# Fitting a minibinder to glycine/sarcosine/betaine reductase component A

How does a helical binder grip a surface made largely of loops? This site on an archaeal glycine/sarcosine/betaine reductase complex component A mixes nonpolar patches with charged side chains and exposed backbone. Covering it displaces water, so buried polar groups need new partners.

Target sequence: MKLGEKKIIIIGDRDGVHGEEIEDALKRMGYKPVFSCTECFVCTAAGSVDFPNQQKIKELAQTGRPEDFAVLLGVADSEGAEVHARTVTTGDPSYSGVLSGVELHLPVYHMFEPEVKNQVDKSVYDETIGVVEQSLNKKIVDDTIATVRRIREEGSAK

Starting minibinder, 91 residues: SRQLAYARNLLEAAYRRRYGMSREEAEAEVERKIREAGITDEDEIARFLIEEADREGATSGDAMRVIKELAKAEGMTIYEFMREIRLAFHQ

Co-folded model of the target and the binder:
């Protein structure tokens, strides 16, 4: 997957990598994300992607085929990663937002995944996304990556 | 109410993690906050407590642990529980 060939959607997280930090890193690499937000799992009382952001993502998905997009996640735990990743692939798992029952099947990645991380210069990554990654237990990082990869494979294969 | 139980447990989790409070101490501090707020409407109390938990540094990990515990206690999946409290806070 090449970020430069994609309509990039950023879903950051207050307790992980903020969307603004991801967006800054990508813009410094010459990429131009089409949408960026920062979710607050705690603030939304059960931590789904907020309703206005779900609406925007649904609208953006209509501008192309699923494979034209890359959704990049900043959330820093496997449970939040599952919620965000499912929301953009097989539908909002809480069944409460506009993506409830809507299967967008957008390719979803986590910023910690080597496939994504390696598309950002090391110096840029280390001062942005890498600050958060290095603050986390390796098991948390690995579990988060594995969760997003599993859901990407499930959501894209159908 | 479900949303109130969630909000209480989340703030308790924040107090225990941030200040090293015992369960009993955290429960007492939450009760003190509710009394100080002077709010009587249960839904407004729940929203107030979520805001307090956020201010006290509650994390998504804290929230997910509370959700898992409460959903299990009610015989719900975590997604069913999440839906119910999201709807309650948006009503």
């Amino acid at each position: 997957m090449k970020l430069g060939e994609k309509k990039i959607i950023i879903i950051g997280d207050r307790d992980g990598v903020h969307g603004e930090e991801i967006e800054d890193a990508l813009k410094r690499m010459g990429y131009k994300p089409v949408f960026s937000c920062t979710e607050c799992f705690v603030c939304t009382a059960a931590g789904s992607v907020d309703f206005p952001n779900q609406q925007k993502i649904k609208e953006l998905a209509q501008t192309g085929r699923p494979e034209d997009f890359a959704v990049l996640l900043g959330v820093a735990d496997s449970e939040g990663a599952e919620v965000h990743a499912r929301t953009v692939t097989t539908g909002d798992p809480s069944y409460s937002g506009v993506l409830s029952g809507v299967e967008l099947h957008l390719p979803v990645y986590h910023m910690f995944e080597p496939e994504v991380k390696n598309q950002v210069d090391k110096s840029v990554y280390d001062e942005t996304i890498g600050v958060v990654e290095q603050s986390l237990n390796k098991k948390i990082v690995d579990d988060t990556i594995a969760t997003v990869r599993r859901i990407r494979e499930e959501g894209s294969a159908k | 109410s479900r949303q109130l139980a969630y909000a209480r447990n989340l703030l308790e989790a924040a107090y225990r993690r941030r200040y090293g409070m015992s369960r009993e101490e955290a429960e007492a501090e939450v009760e003190r906050k509710i009394r100080e707020a002077g709010i009587t409407d249960e839904d407004e109390i729940a929203r107030f407590l979520i805001e307090e938990a956020d201010r006290e540094g509650a994390t998504s990990g804290d929230a997910m642990r509370v959700i898992k515990e409460l959903a299990k206690a009610e015989g719900m999946t975590i997604y069913e529980f999440m839906r119910e409290i999201r709807l309650a806070f948006h009503q």

All structures and binding effects here are computed, not measured. Each round tests a swap in the binder against the current lead, the best design so far.

## Round 1: Y79T

Y79T is classified as affinity-reducing in the prediction. Binder Y79, on helix 5, hydrogen-bonds to target E82 and rests against P93. The variant cannot be placed reliably, perhaps because threonine is too short to reach either.

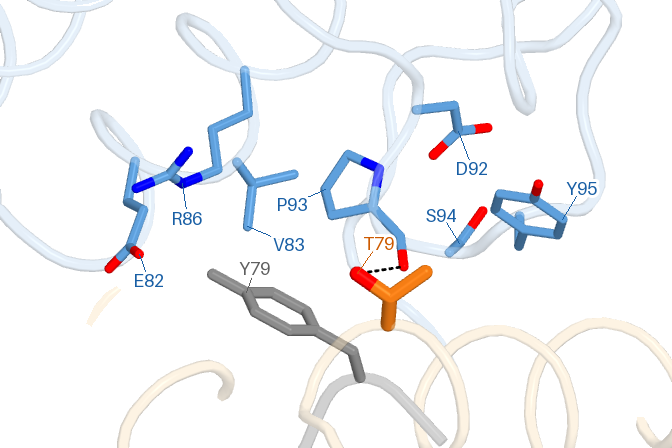
Y79T near target E82, P93 and S94, with the old side chain gray, the new one orange and target residues blue. Here and below, any dashes link polar atoms that lie close in one sampled model; the text goes by what most predictions agree on, which may be fewer bonds.

## Round 2: L10K

Looking at L10K, the predicted binding verdict is unfavorable. Binder L10, on helix 1, only grazes target V42. No dependable complex emerges with lysine, whose charge may suit this nonpolar neighbor poorly.

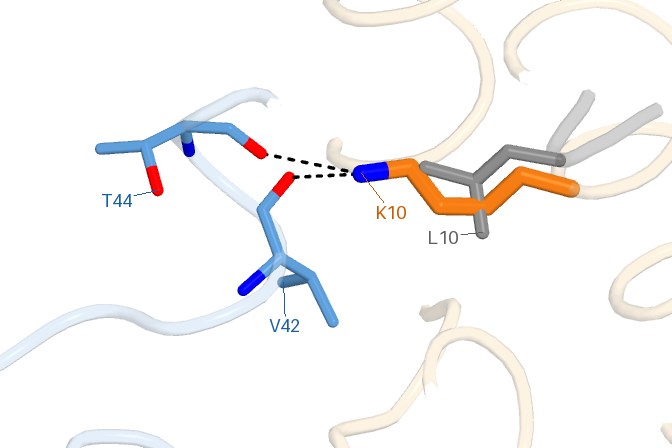
L10K beside target V42 and T44.

## Round 3: A58Q

For A58Q, the computed verdict is a loss. Binder A58 sits in a loop against target V42. The variant's placement is uncertain, but glutamine may need more room than the loop offers.

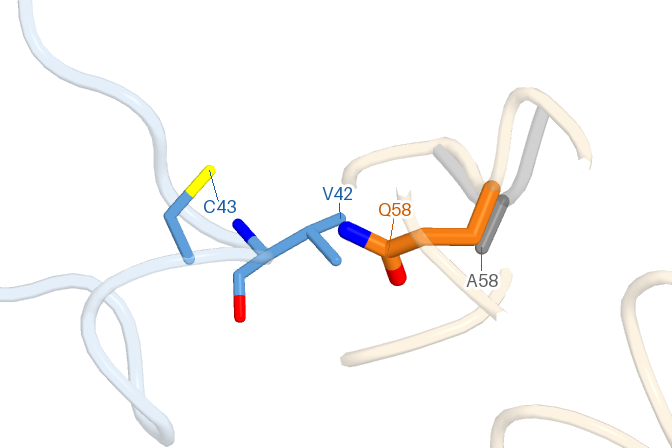
A58Q overlaid on the earlier pose, with target V42 and C43.

## Round 4: M64F

M64F is classified as affinity-enhancing in the model. On binder helix 4, methionine touches target F41 and E79. Phenylalanine keeps both and adds G80 and V83, although binder R86 stops packing against target S48. The broad, rigid ring probably fills this patch better. M64F enters the current lead.

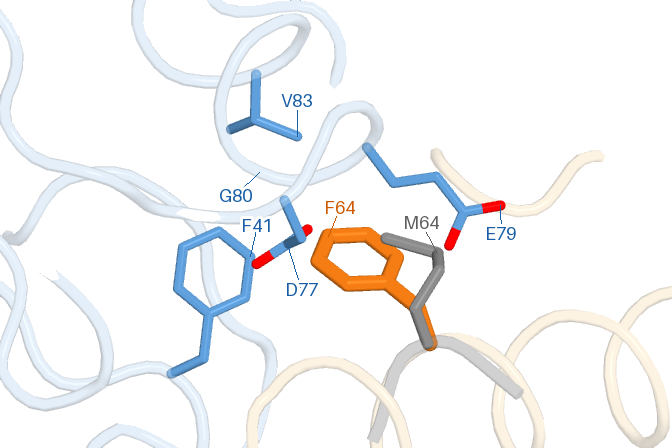
M64F among target F41, E79, G80 and V83.

## Round 5: G61R

Looking at G61R, the expected effect on binding is favorable. Glycine on binder helix 4 has no persistent target contact, whereas arginine hydrogen-bonds to the backbone of target D15 and A76 and lies against D77. A long, positive hydrogen-bond donor plausibly suits this acidic corner. Binder R86 loses its packing against target A46, but the current lead becomes G61R/M64F.

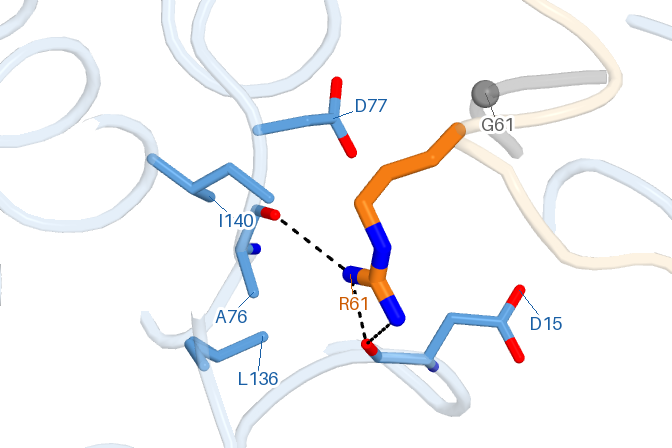
G61R with target D15, A76 and D77.

## Round 6: I85A

For I85A, the predicted verdict is a large loss. In the current lead, I85 on helix 5 covers target A46. Alanine yields no trustworthy arrangement, suggesting that the binder must supply the bulk against such a small target residue.

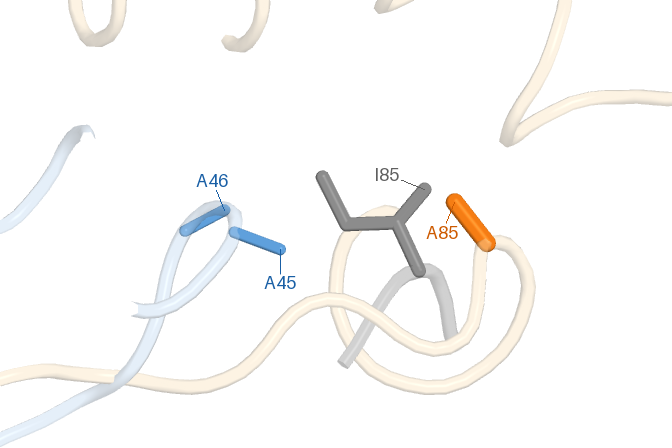
I85A overlaid on the earlier pose, with target A45 and A46.

## Round 7: A58P

The prediction classifies A58P as strongly affinity-reducing. The backbone of binder A58 now hydrogen-bonds to target R14. Proline gives no clear binding mode and may distort the loop. Together with A58Q, this suggests a need for a small, undemanding residue.

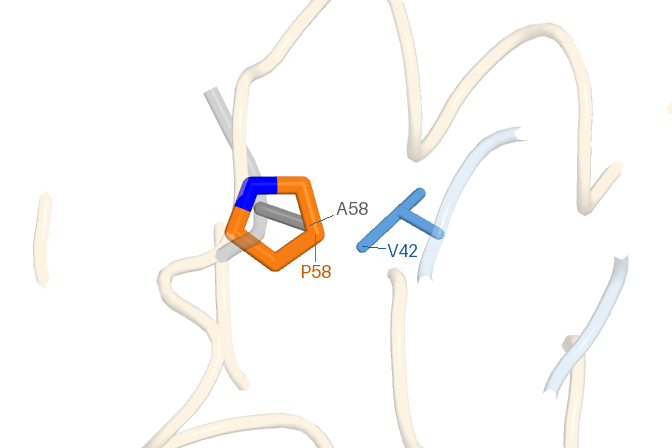
A58P superimposed on the earlier pose, beside target V42.

## Round 8: F89H

Looking at F89H, the modelled binding verdict is strongly unfavorable. Binder F89, near the end of helix 5, leans on target A45. Histidine leaves the complex unresolved, and its smaller, more polar ring may cover that methyl group poorly.

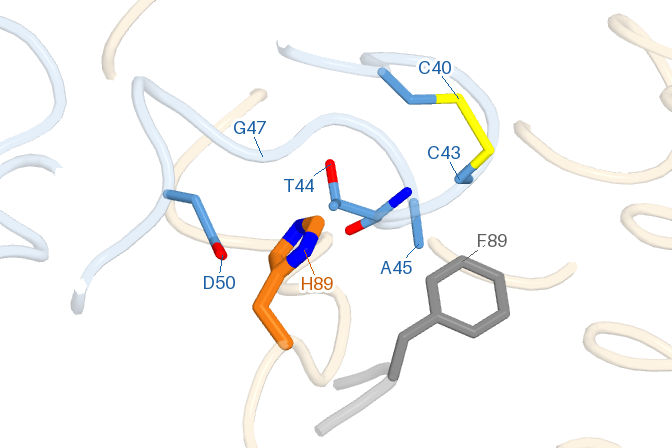
F89H overlaid on the earlier pose, near target C43, T44 and A45.

## Round 9: F64M

For F64M, the computed verdict is a large loss. Restoring methionine keeps contact with target F41 and E79 but gives up D77 and G80. Binder S60 loses its hydrogen bond to target D77, and binder R61 loses those to the backbone of target D15 and A76. New contacts from binder R86 and H90 do not compensate. The ring seems to help hold its polar neighbors in position.

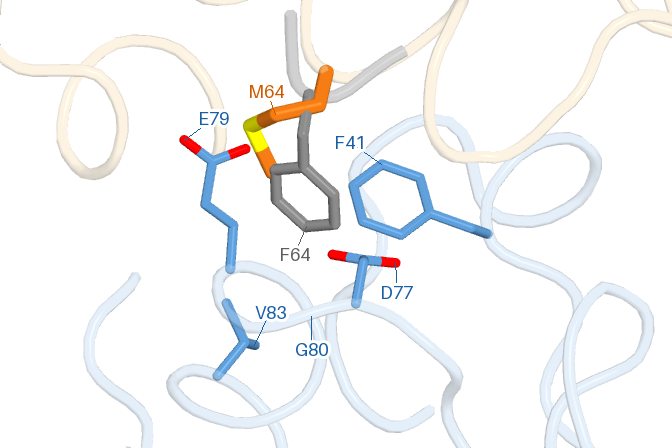
F64M among target F41, D77, E79 and G80.

## Round 10: R61Y

R61Y is predicted to be strongly affinity-reducing. The variant has no credible docked position. Tyrosine is large but neutral, and its hydroxyl probably cannot reproduce arginine's bridge between the backbones of target D15 and A76.

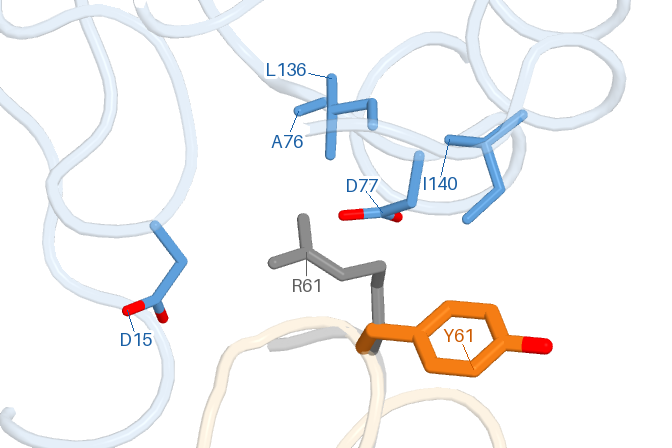
R61Y superimposed on the earlier pose, with target D15, A76 and D77.

## Round 11: R83K

Looking at R83K, the predicted binding verdict is strongly unfavorable. Binder R83, on helix 5, hydrogen-bonds to the backbone of target Y95. Lysine preserves the charge yet cannot be positioned with confidence, so arginine's reach and hydrogen-bond geometry likely matter.

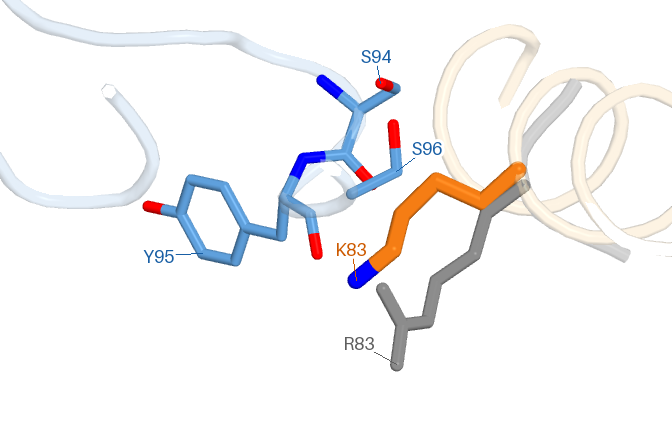
R83K overlaid on the earlier pose, with target S94, Y95 and S96.

## Round 12: F89K

For F89K, the modelled verdict is a large loss. The ring covering target A45 gives way to a flexible, charged chain, and no reliable complex results. As with histidine, added polarity appears unwelcome here.

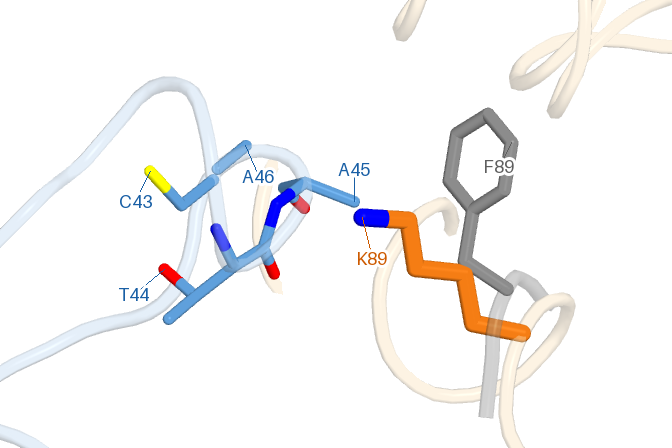
F89K superimposed on the earlier pose, near target T44, A45 and A46.

## Round 13: K68P

The model classifies K68P as affinity-reducing. Binder K68 only brushes target E79 in the current lead, and proline makes no lasting contact. Binder D54 also loses target V42, and binder F64 loses target G80. Proline lacks a backbone NH and may disturb helix 4, which could explain these more distant effects.

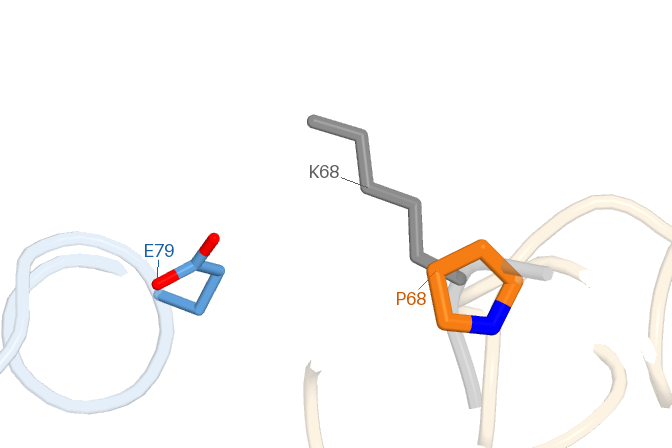
K68P beside target E79.

## Round 14: Y79N

Looking at Y79N, the expected effect on binding is strongly unfavorable. Binder Y79 lies against target E82 and P93 while hydrogen-bonding to E82. Asparagine, like threonine, leaves the placement in doubt. Polarity without the ring's length and surface seems insufficient.

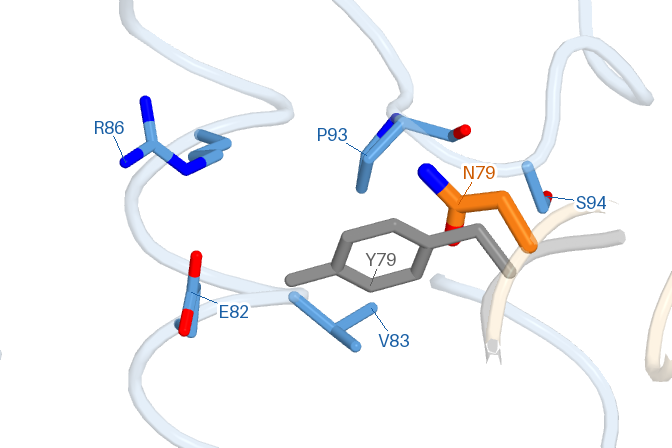
Y79N overlaid on the earlier pose, with target E82, P93 and S94.

## Round 15: L10F

For L10F, the predicted verdict is a loss. Phenylalanine presses against target V42, which leucine hardly reaches, and binder M82 and R86 gain packing against target G47 and S48, respectively. However, the backbone hydrogen bond from binder A58 to target R14 disappears. The extra bulk may improve packing at the loop's expense.

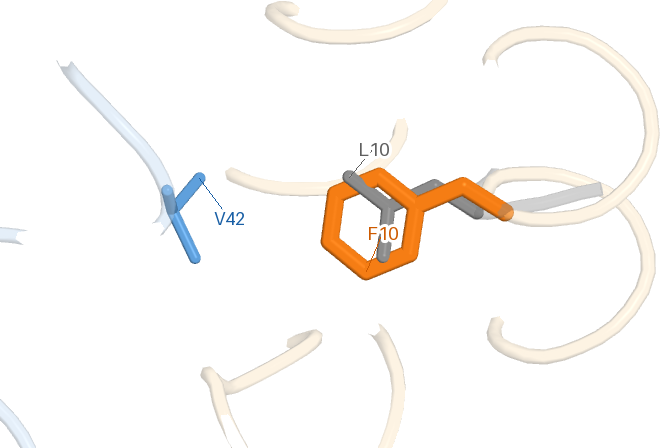
L10F beside target V42.

## Round 16: M82L

M82L is classified as strongly affinity-enhancing in the prediction. On binder helix 5, methionine contacts target F41 and V83, while leucine contacts F41 and S94. Nearby, binder R86 regains interactions seen in the starting design: a salt bridge to target D92 and hydrogen bonds to S94 and S96. The shorter, branched leucine may let that arginine settle against the loop. M82L joins the current lead.

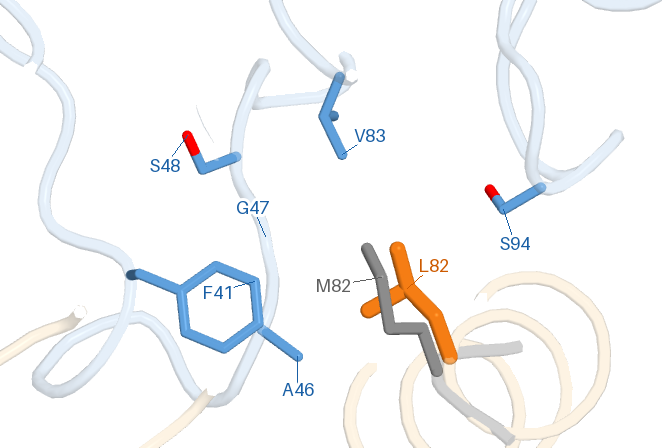
M82L among target F41, V83 and S94.

## Round 17: R86Q

Looking at R86Q, the computed binding verdict is strongly unfavorable. Binder R86 pairs with target D92, hydrogen-bonds to S94, S96 and the backbone of A46 and S48, and lies against F51. Glutamine merely skims target S94 and S96. The binder shifts, its R83 loses packing against target S94, and its H90 loses hydrogen bonds to the backbone of target T44 and A45. A shorter, neutral side chain apparently cannot tie these loops together.

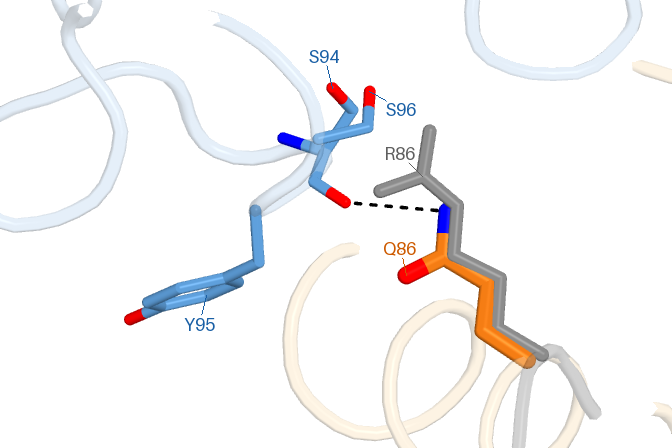
R86Q with the old binder overlaid on the new pose, near target S94, Y95 and S96.

## The resulting design

The best design is G61R/M64F/M82L. It has a confidently modelled interface and is predicted to bind far better than the start.

Final sequence: SRQLAYARNLLEAAYRRRYGMSREEAEAEVERKIREAGITDEDEIARFLIEEADREGATSRDAFRVIKELAKAEGMTIYEFLREIRLAFHQ

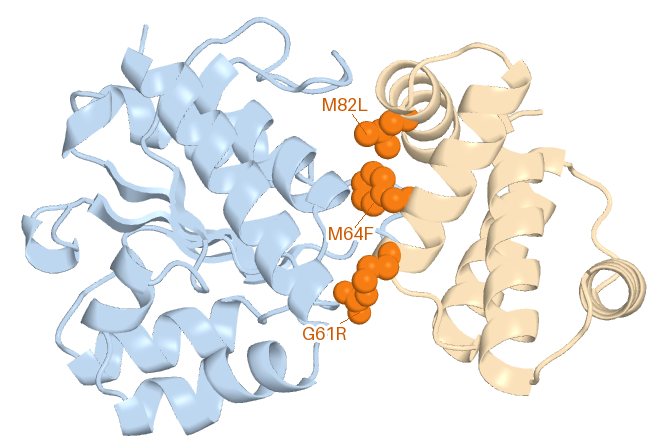
The whole final complex, with the target pale blue, the binder pale orange and side chains that differ from the start as orange spheres.

## What this target wants from a binder

The predictions favor a nonpolar center on binder helices 4 and 5, with an aromatic ring at 64 and a compact leucine at 82 meeting target F41. Beside it, they favor bulky hydrophobic residues at binder 85 and 89 over target A46 and A45.

Around that center, they favor arginines that reach the target's loops. Binder R61 engages the backbone of target D15 and A76, binder R83 that of target Y95, and binder R86 links target A46 and S48 with D92, S94 and S96. Tyrosine at binder 79 supplies both a ring and a hydroxyl for target P93 and E82.

The models argue against replacing these arginines, shrinking binder 79 or 85, or making 89 polar. At the binder's edges, they prefer alanine at 58, leucine over a charged or aromatic residue at 10, and no proline at 68. A swap's predicted value often seems to depend on whether its neighbors keep their hydrogen bonds, as well as on the contacts it makes itself.